Side-chain changes in an antibody Fv against an ASCH domain-containing protein

The target is a bacterial ASCH domain-containing protein.

Target sequence: MLIRNKILDEIKAGNISIIFRRWKKPGVKAGGTQMTQRGVLGIDSVKIVTEKQITESDAKAAGFKSKKDLIADLYDRDEDIYRIEVHWVGEDPRKALRADDKLSKTELDEVIAKLRKLDAGSQRGNWTQLYLQMIHDQPNTHAQILAESIGLSIPTFKPWVRKLKALGLTESLRPGYRLSPRGEKVLEALRQKHER

Starting Fv, with heavy (H:) and light (L:) chains each numbered sequentially: VH: EVQLVESGGGLVQPGGSLKLSCAASGFDFDYYWMHWVRQASGKGLEWVGRIKTKDNNYATAYAASMRGRLTISRDDSKNTAFLQMNSLKSDDTAMYYCVIQSNLRLEQWGQGTLVTVSS VL: DIVMTQSPLSLSVTPGEPASISCRSSQSLLQKDEPILLEWYLQKPGQSPQPLIYLVSRRASGVPDRFSGSGSGTDFTLKIIRVEAEDAGTYYCMQSAKDPPTFGQGTRLEIK

Predicted structure:
Amino acid sequence: MLIRNKILDEIKAGNISIIFRRWKKPGVKAGGTQMTQRGVLGIDSVKIVTEKQITESDAKAAGFKSKKDLIADLYDRDEDIYRIEVHWVGEDPRKALRADDKLSKTELDEVIAKLRKLDAGSQRGNWTQLYLQMIHDQPNTHAQILAESIGLSIPTFKPWVRKLKALGLTESLRPGYRLSPRGEKVLEALRQKHER
Amino acid sequence: EVQLVESGGGLVQPGGSLKLSCAASGFDFDYYWMHWVRQASGKGLEWVGRIKTKDNNYATAYAASMRGRLTISRDDSKNTAFLQMNSLKSDDTAMYYCVIQSNLRLEQWGQGTLVTVSS
Amino acid sequence: DIVMTQSPLSLSVTPGEPASISCRSSQSLLQKDEPILLEWYLQKPGQSPQPLIYLVSRRASGVPDRFSGSGSGTDFTLKIIRVEAEDAGTYYCMQSAKDPPTFGQGTRLEIK
Repeated sequence: MLIRNKILDEIKAGNISIIFRRWKKPGVKAGGTQMTQRGVLGIDSVKIVTEKQITESDAKAAGFKSKKDLIADLYDRDEDIYRIEVHWVGEDPRKALRADDKLSKTELDEVIAKLRKLDAGSQRGNWTQLYLQMIHDQPNTHAQILAESIGLSIPTFKPWVRKLKALGLTESLRPGYRLSPRGEKVLEALRQKHER
Repeated sequence: EVQLVESGGGLVQPGGSLKLSCAASGFDFDYYWMHWVRQASGKGLEWVGRIKTKDNNYATAYAASMRGRLTISRDDSKNTAFLQMNSLKSDDTAMYYCVIQSNLRLEQWGQGTLVTVSS
Repeated sequence: DIVMTQSPLSLSVTPGEPASISCRSSQSLLQKDEPILLEWYLQKPGQSPQPLIYLVSRRASGVPDRFSGSGSGTDFTLKIIRVEAEDAGTYYCMQSAKDPPTFGQGTRLEIK
């Protein structure tokens, strides 16, 4: 479900609590969550409604001046109208993880153990430090250039970087990647173990 | 500083046995695959075998010419790898290097230990 | 076993001039969903081999940017833009794409 940043800010502020969408089938579930570019939304209710069932109060809760303006924004009449109640849950937990550069000794060892596990699964040997170092050395470099430098296609290369991103160690850019602050700390710890 | 020091080379008769050691220091030895590579005098490099890590169940592989005559082992508590060679032949005469694989390459090489197989 | 064939086996280069060393594999080193495991090592006189290039084109730590690697499939090249006296030694390509890892015969580089 795509939501404009301005609307997300209003949901976070508590000024918007309802979203209307035309769908053939629902894109969210009541009781679930929705990740967005601003953070996590909680989904409280998903109901099919008719135009007649939409109130002026609903329109205001959705960030419109009137029901007329809301209906004008709903452009496709051959799909059901979904009324979605939402609330702000919090920031993207992976964003907080990526920003965390004050790792305890124990936390650092746990991340390194996860990297060792990824390395052990490789048929070619340890790769995680290599990829972290490559991204460190070549930030903002198109993924195609990075992949070609090691003889990989983009569809093969990107999943390997996503494994590092899942640990909060890399950030995607336009173009390419960089290490997160957490990733920089982890790479430095790996380099000290190598004494290189 | 990172160091690999081979030992246990020397003169041995054909059909004899020899055990080489590779002592590692200055890094987390137990994280890395270890290889043995040899070089006969005036010749090129020849891969002999390798041993993986505990996470890989210490899996080994050997060159076909050496299969059945070698055992590679490691003792991670002592940061030491070993190459047991049996049924030695004169064409096994070479400098033997231990090598640590890091970042998908043979990153760190020892100084080598000379094995001479002669009657 | 994959045979790695280097050319030339020996070359003599004036300082400041370029040098180029070819390495050809008997089989393609391309593997589905894997990087190309082709490496170059330099053995200086009286020393152990040292890493120079790995993954076809990536320089090892501390290797000057006058060294470059290229290639794919079965054909690979090491280039030195401007040879210096310290570059003297024997250069080996190696594949580790398929067991057993195998080296080329070596190329001896002499400085005039």

All structures and effects described here are computed predictions for the binding interface, not measurements.

Step 1 makes the changes H:D30E, H:W33N, L:Q31N and L:S57D, and predicted affinity turns out much lower. In the starting design, H:D30 forms a salt bridge with target R116 (target residues carry no prefix), and H:W33 lies against the R124–G125 loop. L:Q31 hydrogen-bonds to R124, and L:S57 to the S149 backbone. The variant cannot be placed reliably, although losing the large indole is a plausible cost. The starting design remains the parent sequence, the best so far.

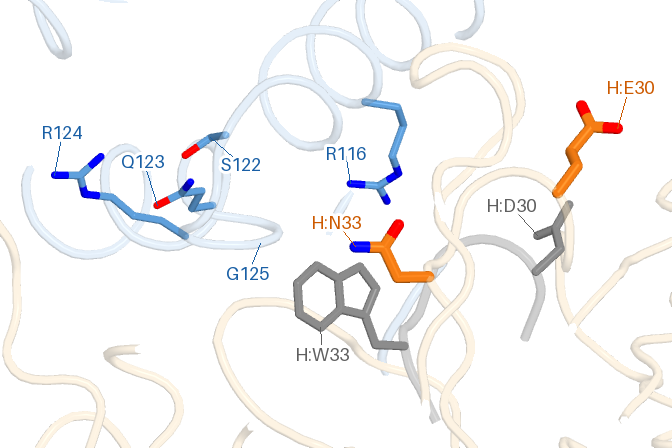
H:W33N and H:D30E near R116 and S122–G125, with old side chains gray, new ones orange and target residues blue. These views use one predicted model apiece and draw its polar contacts as dashes; the discussion ignores those that don't recur across predictions.

Step 2 combines L:E34Y, L:L55M and L:A97F, and the predicted effect is much weaker binding. In the parent sequence, L:E34 of CDR-L1 pairs with R124, the L:A97 backbone hydrogen-bonds to the same arginine, and L:L55 rests against I150. No dependable complex emerges, but tyrosine cannot supply the salt bridge, and phenylalanine may crowd the arginine.

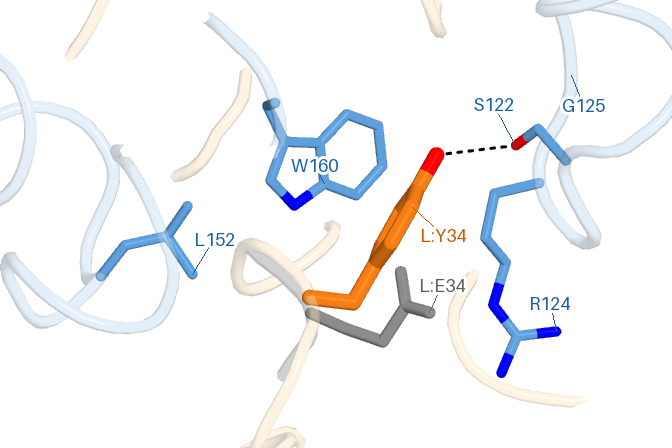
L:E34Y near R124, G125 and L152.

Step 3, the variant with H:N103A, L:P35I and L:L55I, shows a large predicted loss in affinity. H:N103 in CDR-H3 hydrogen-bonds to the L130 backbone, which an alanine side chain cannot do. L:P35 covers I150 and L152, and L:L55 also meets I150. Both isoleucines are nonpolar, so shape or loop flexibility may matter, but the variant's position is too uncertain to tell.

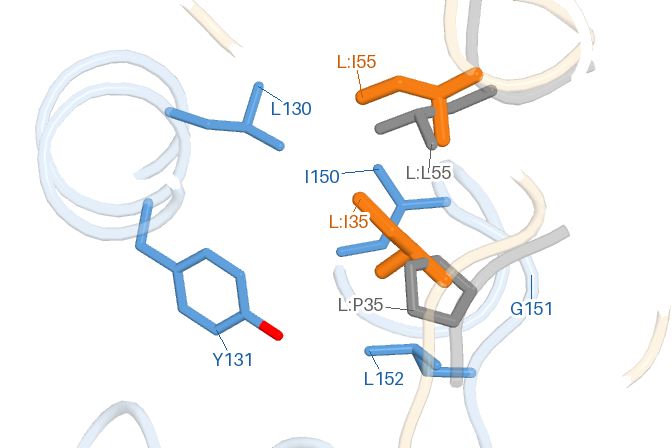
L:P35I and L:L55I near L130 and I150–L152.

Step 4 introduces H:Y32N, H:W33Y, H:N103W and L:I36M, and binding is expected to be much weaker. The changes remove the H:Y32 ring and hydroxyl from H194, alter the ring beside R124 and G125, and put a bulky indole where H:N103 meets L130. L:I36 bonds to I150 through its backbone, which methionine could in principle preserve. The modelled arrangement is unreliable, and no single cause stands out.

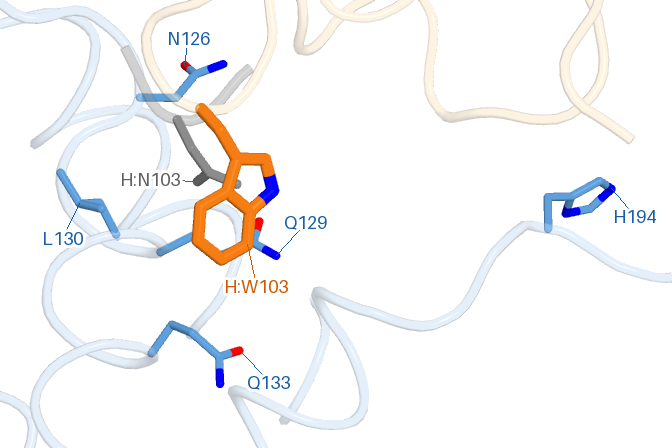
H:N103W near N126, Q129 and L130.

Step 5 tries H:W33F with L:L37I, and binding rises in the model. The phenylalanine in CDR-H1 keeps the contacts with R124 and G125 and adds Q123, suggesting that a smaller nonpolar ring suits this loop. L:I37 gives up the leucine's contact with R124. Nearby, H:D28, H:Y31 and H:Y32 settle against R116, D119 and N126 respectively, while hydrogen bonds from H:Y31 to N126 and H:N56 to A120 disappear. Neither change is tested alone, and both enter the parent sequence.

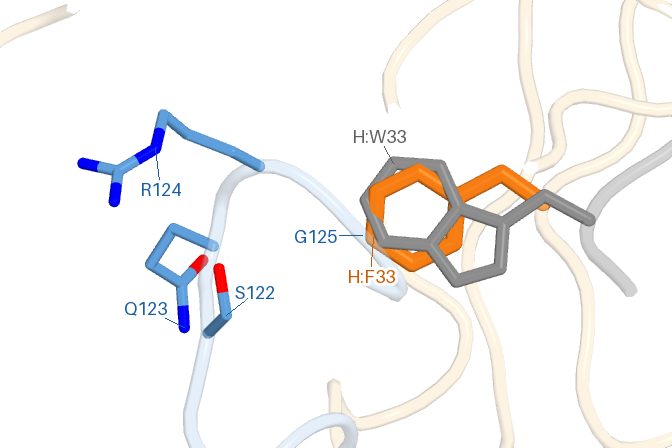
H:W33F beside S122–G125.

Step 6 makes H:F27Y, H:Y31G, H:S102A and H:L104I, after which predicted affinity is much lower. H:Y31 spans R116, D119 and N126 and hydrogen-bonds to D119, a role no glycine can fill. H:L104 sits against R124 and L130, H:S102 hydrogen-bonds to N126, and H:F27 only grazes K193. The variant finds no trustworthy placement, so the missing tyrosine is only a suspect.

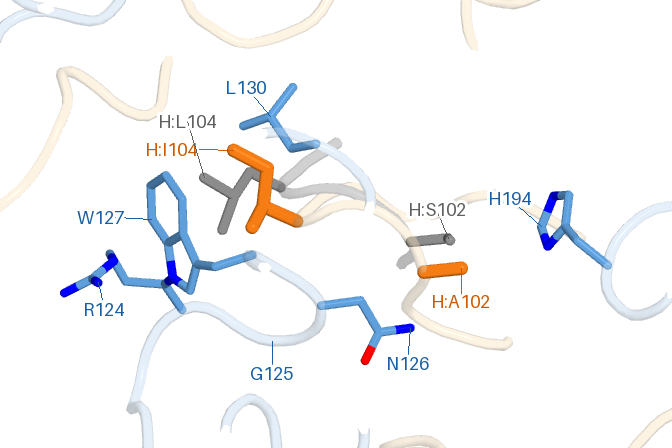
H:L104I and H:S102A near R124–W127, L130 and H194.

Step 7 combines L:Q31I, L:I37F and L:A60S, and the predicted effect is stronger binding. None of these positions holds a stable target contact in the parent sequence. L:F37 in CDR-L1 now lies against R124, plausibly because an aromatic face suits the flat, charged end of arginine. L:I31 brushes the same residue, and L:S60 makes no lasting contact. In CDR-L2, L:S57 regains its bond to the S149 backbone and L:R58 returns to I150. The gain belongs to the set, which is carried forward.

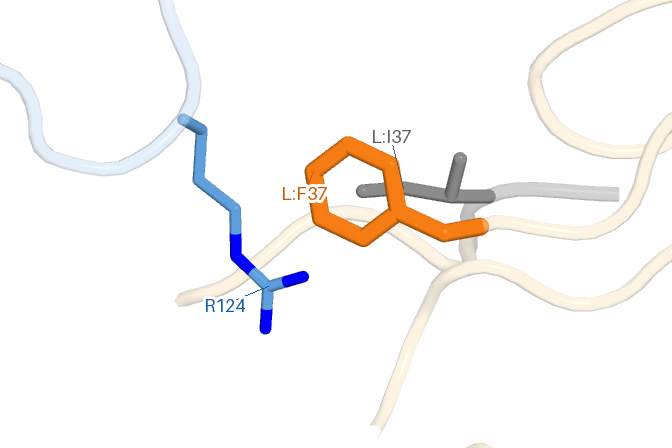
L:I37F beside R124.

Step 8, the variant with H:S102A, L:L30K, L:R58M and L:S96A, shows a predicted gain in affinity. L:K30 reaches the G151 backbone with a hydrogen bond that leucine did not make. L:M58 gives up the arginine's bond to Q138 but stays against M134 and I150, nonpolar neighbors that should suit methionine. L:A96 retains a backbone bond to R124, and H:A102, like the serine by this stage, only skims N126 and H194. H:V2 also returns to E195. All four changes join the parent sequence, so H:S102A, also present in step 6, is tolerated in this setting.

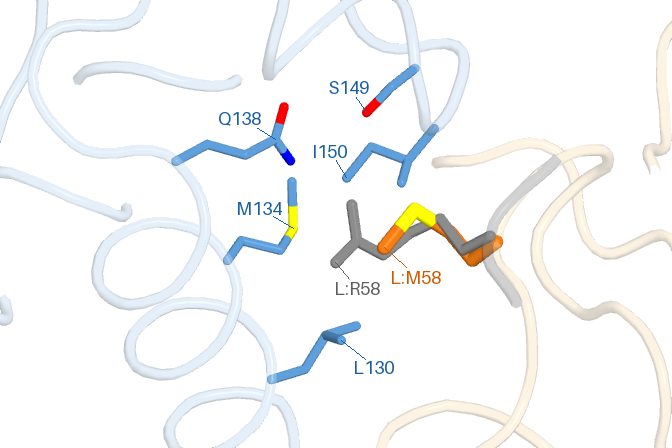
L:R58M near M134, Q138 and I150.

Step 9 introduces H:Y32F, H:F33H, L:P35K and L:F37L, and binding is expected to become much weaker. H:Y32 loses the hydroxyl suited to bonding with H194, and a charged lysine replaces the proline against I150 and L152. Around R124, one phenyl ring becomes polar and the other becomes aliphatic. Any of these could contribute, as the variant has no well-defined binding mode.

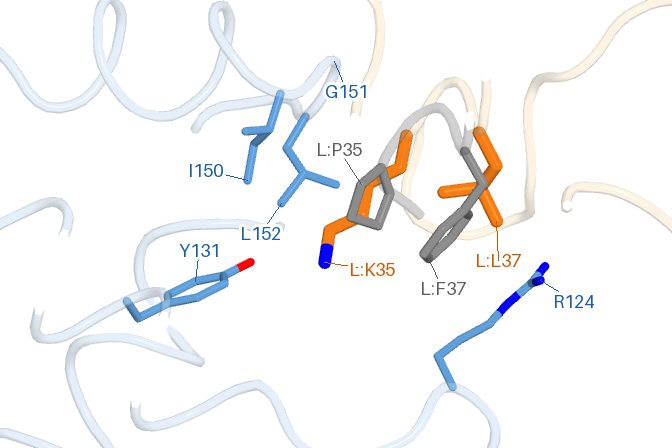
L:P35K and L:F37L near R124 and I150–L152, with the variant laid onto the parent's pose.

Step 10 tries H:F33N, H:Q101L and L:P35L, and modelled binding drops sharply. Asparagine offers Q123–G125 much less surface than H:F33, and leucine cannot reproduce the hydrogen bond from H:Q101 in CDR-H3 to the R124 backbone. The proline against I150 and L152 is again replaced. The new contacts cannot be established with confidence.

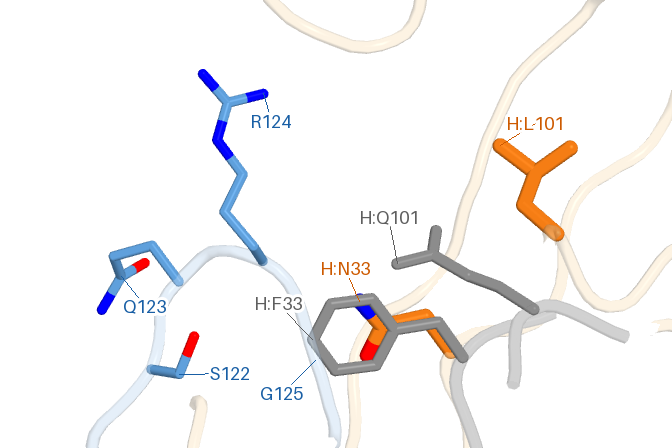
H:F33N and H:Q101L near S122–G125, with the variant laid onto the parent's pose.

Step 11 makes H:A102G, L:Y54K and L:A96G, and predicted affinity comes out much lower. The framework residue L:Y54 covers L130, whereas lysine makes no sustained contact. L:G96 keeps the backbone bond to R124, and H:G102 still skims N126. H:N103 moves against L130 and loses a hydrogen bond it now makes to N126, and H:Y32 also leaves N126. The lost aromatic cover and more flexible CDR3 loops are both plausible causes.

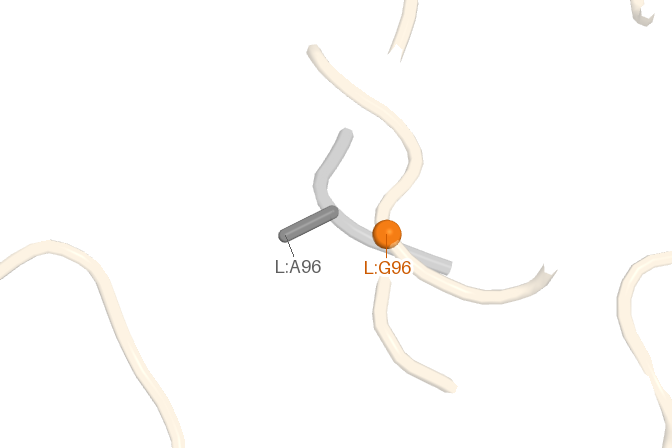
L:A96G, with no target residue close enough to be drawn.

Step 12 combines H:D28S, H:Y32F, H:D55E and L:K30R, and the computed result is much weaker binding. H:S28 loses the salt bridge and hardly reaches R116. H:F32 loses the hydrogen bond to H194 and keeps only slight contact with H194 and N126, while an H:N103 bond to N126 also goes. H:E55 and L:R30 preserve their contacts with A120 and G151, which points toward the CDR-H1 changes as the main cost.

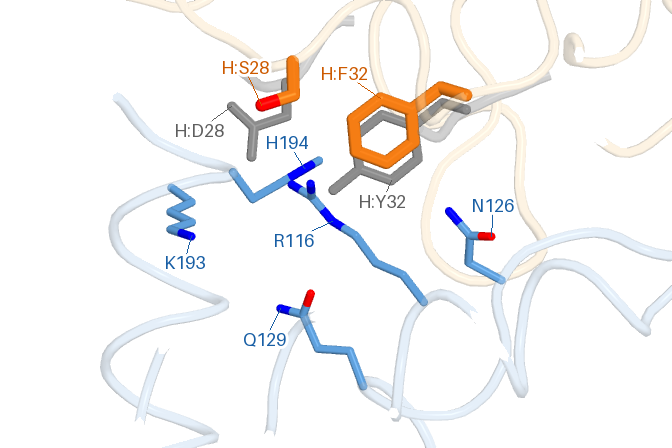
H:Y32F and H:D28S near R116, N126 and H194.

Step 13, the variant with H:F33G and L:A96Y, shows a large predicted loss in affinity. Glycine removes the ring lying along Q123–G125. Tyrosine adds bulk in CDR-L3, where only the backbone bonds to R124. A gap on one side of the arginine and crowding on another could explain the result, though the variant's placement is unresolved.

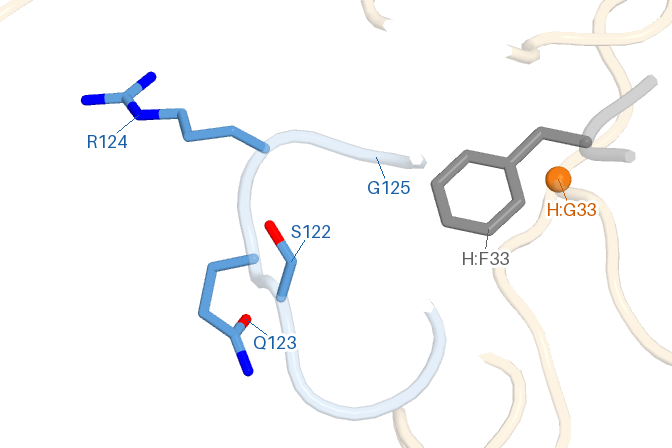
H:F33G beside S122–G125.

Step 14 introduces H:G26F, H:L104A and H:E107N, which are expected to make binding much weaker. H:L104 in CDR-H3 nestles among R124, W127 and L130, but alanine only grazes N126 and L130, probably leaving a gap. H:N107 loses the glutamate's hydrogen bond to H194, and H:F26 trades a backbone bond with R196 for a glancing contact with K193. L:L55 gains contact with L130, but H:N103 again loses a bond to N126.

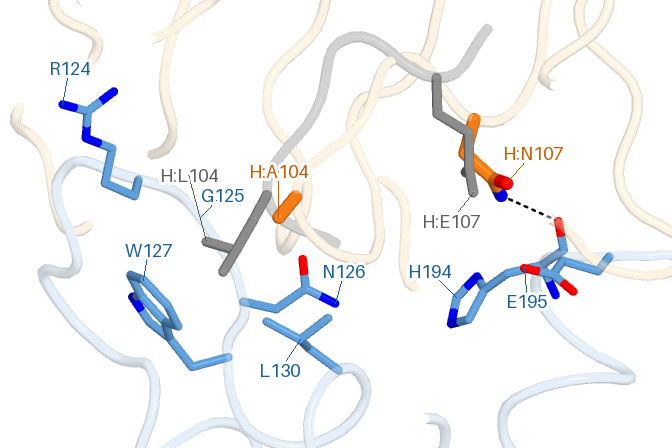
H:L104A and H:E107N near R124, W127, L130 and H194.

Step 15 tries H:D28T with H:D55N, and binding drops in the model, though less steeply. H:T28 makes only marginal contact with R116, while H:N55 in CDR-H2 stays against A120. H:V2 leaves E195, and new contacts from H:N56 to S122 and from H:L104 to G125 and N126 do not compensate. Together with step 12, this suggests that a neutral hydroxyl is a poor substitute for the charge facing R116.

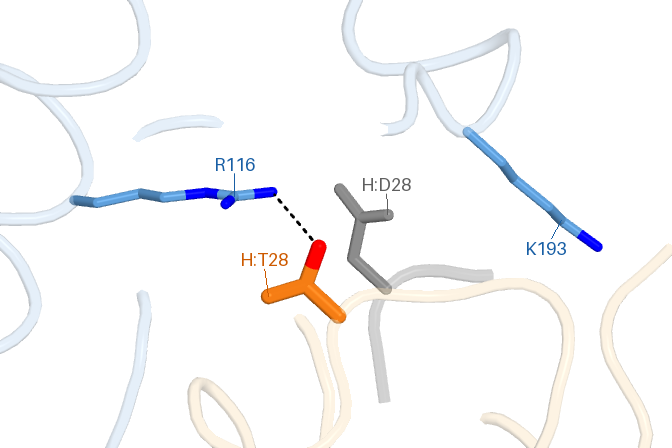
H:D28T near R116 and K193.

Step 16 makes H:Y31R, H:D55A, H:E107D and L:A97V, and predicted affinity turns out much lower. Arginine replaces the tyrosine bonded to D119 and may be repelled by neighboring R116. Aspartate shortens the reach of H:E107 toward H194, alanine offers A120 less surface, and valine adds bulk beside the L:A97 backbone bond to R124. Without a credible complex, these explanations stay tentative.

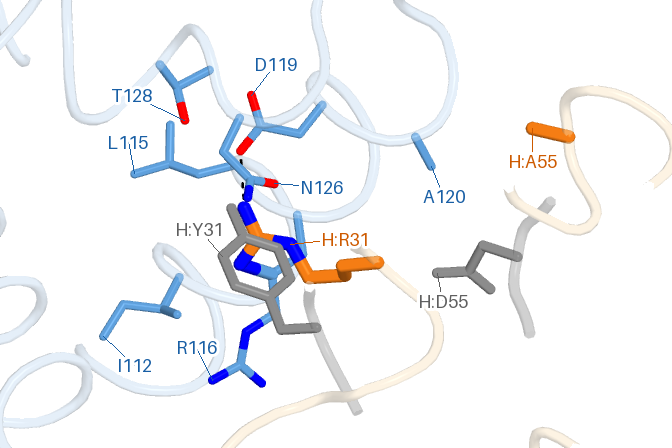
H:Y31R and H:D55A near R116, D119, A120 and N126.

The best design is the parent sequence from step 8, which carries H:W33F, H:S102A, L:L30K, L:Q31I, L:L37F, L:R58M, L:A60S and L:S96A. It is predicted to bind far better than the start, with a confidently modelled interface.

Final sequence: VH: EVQLVESGGGLVQPGGSLKLSCAASGFDFDYYFMHWVRQASGKGLEWVGRIKTKDNNYATAYAASMRGRLTISRDDSKNTAFLQMNSLKSDDTAMYYCVIQANLRLEQWGQGTLVTVSS VL: DIVMTQSPLSLSVTPGEPASISCRSSQSLKIKDEPIFLEWYLQKPGQSPQPLIYLVSMRSSGVPDRFSGSGSGTDFTLKIIRVEAEDAGTYYCMQAAKDPPTFGQGTRLEIK

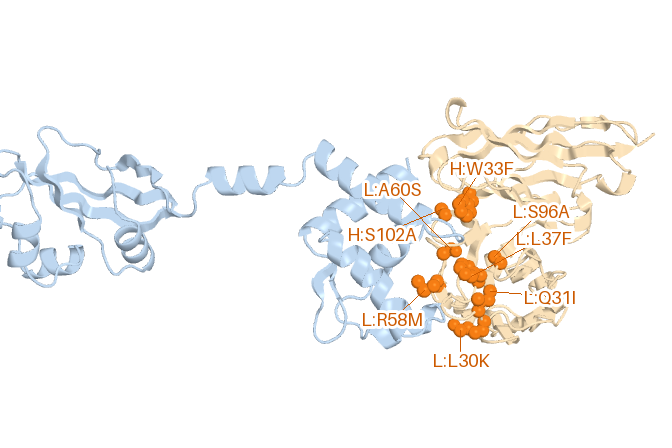
The whole final complex, with the target pale blue, the binder pale orange and side chains that differ from the start as orange spheres.

The predictions favor a binder that surrounds R124 and its loop. Phenylalanines at H:F33 and L:F37 and a leucine at H:L104 provide nonpolar surface, L:E34 supplies the opposite charge, and H:Q101 bonds to the target backbone. The small residues L:A96 and L:A97 bond to the arginine through their own backbones.

On one flank, the predictions favor an acid at H:D28 for R116, tyrosines at H:Y31 and H:Y32 for D119 and H194, a glutamate at H:E107 for H194, and an asparagine at H:N103 for N126. On the other, they favor nonpolar cover of L130, M134, I150 and L152 by L:Y54, L:M58, L:L55 and L:P35, with L:K30 reaching the G151 backbone.

Because changes come in groups, these preferences are inferences. The predictions argue against neutralizing H:D28 or L:E34, removing the CDR-H1 rings or the H:Y32 hydroxyl, shrinking H:L104, replacing L:P35, putting charge at L:Y54, and adding bulk at L:A96 or L:A97.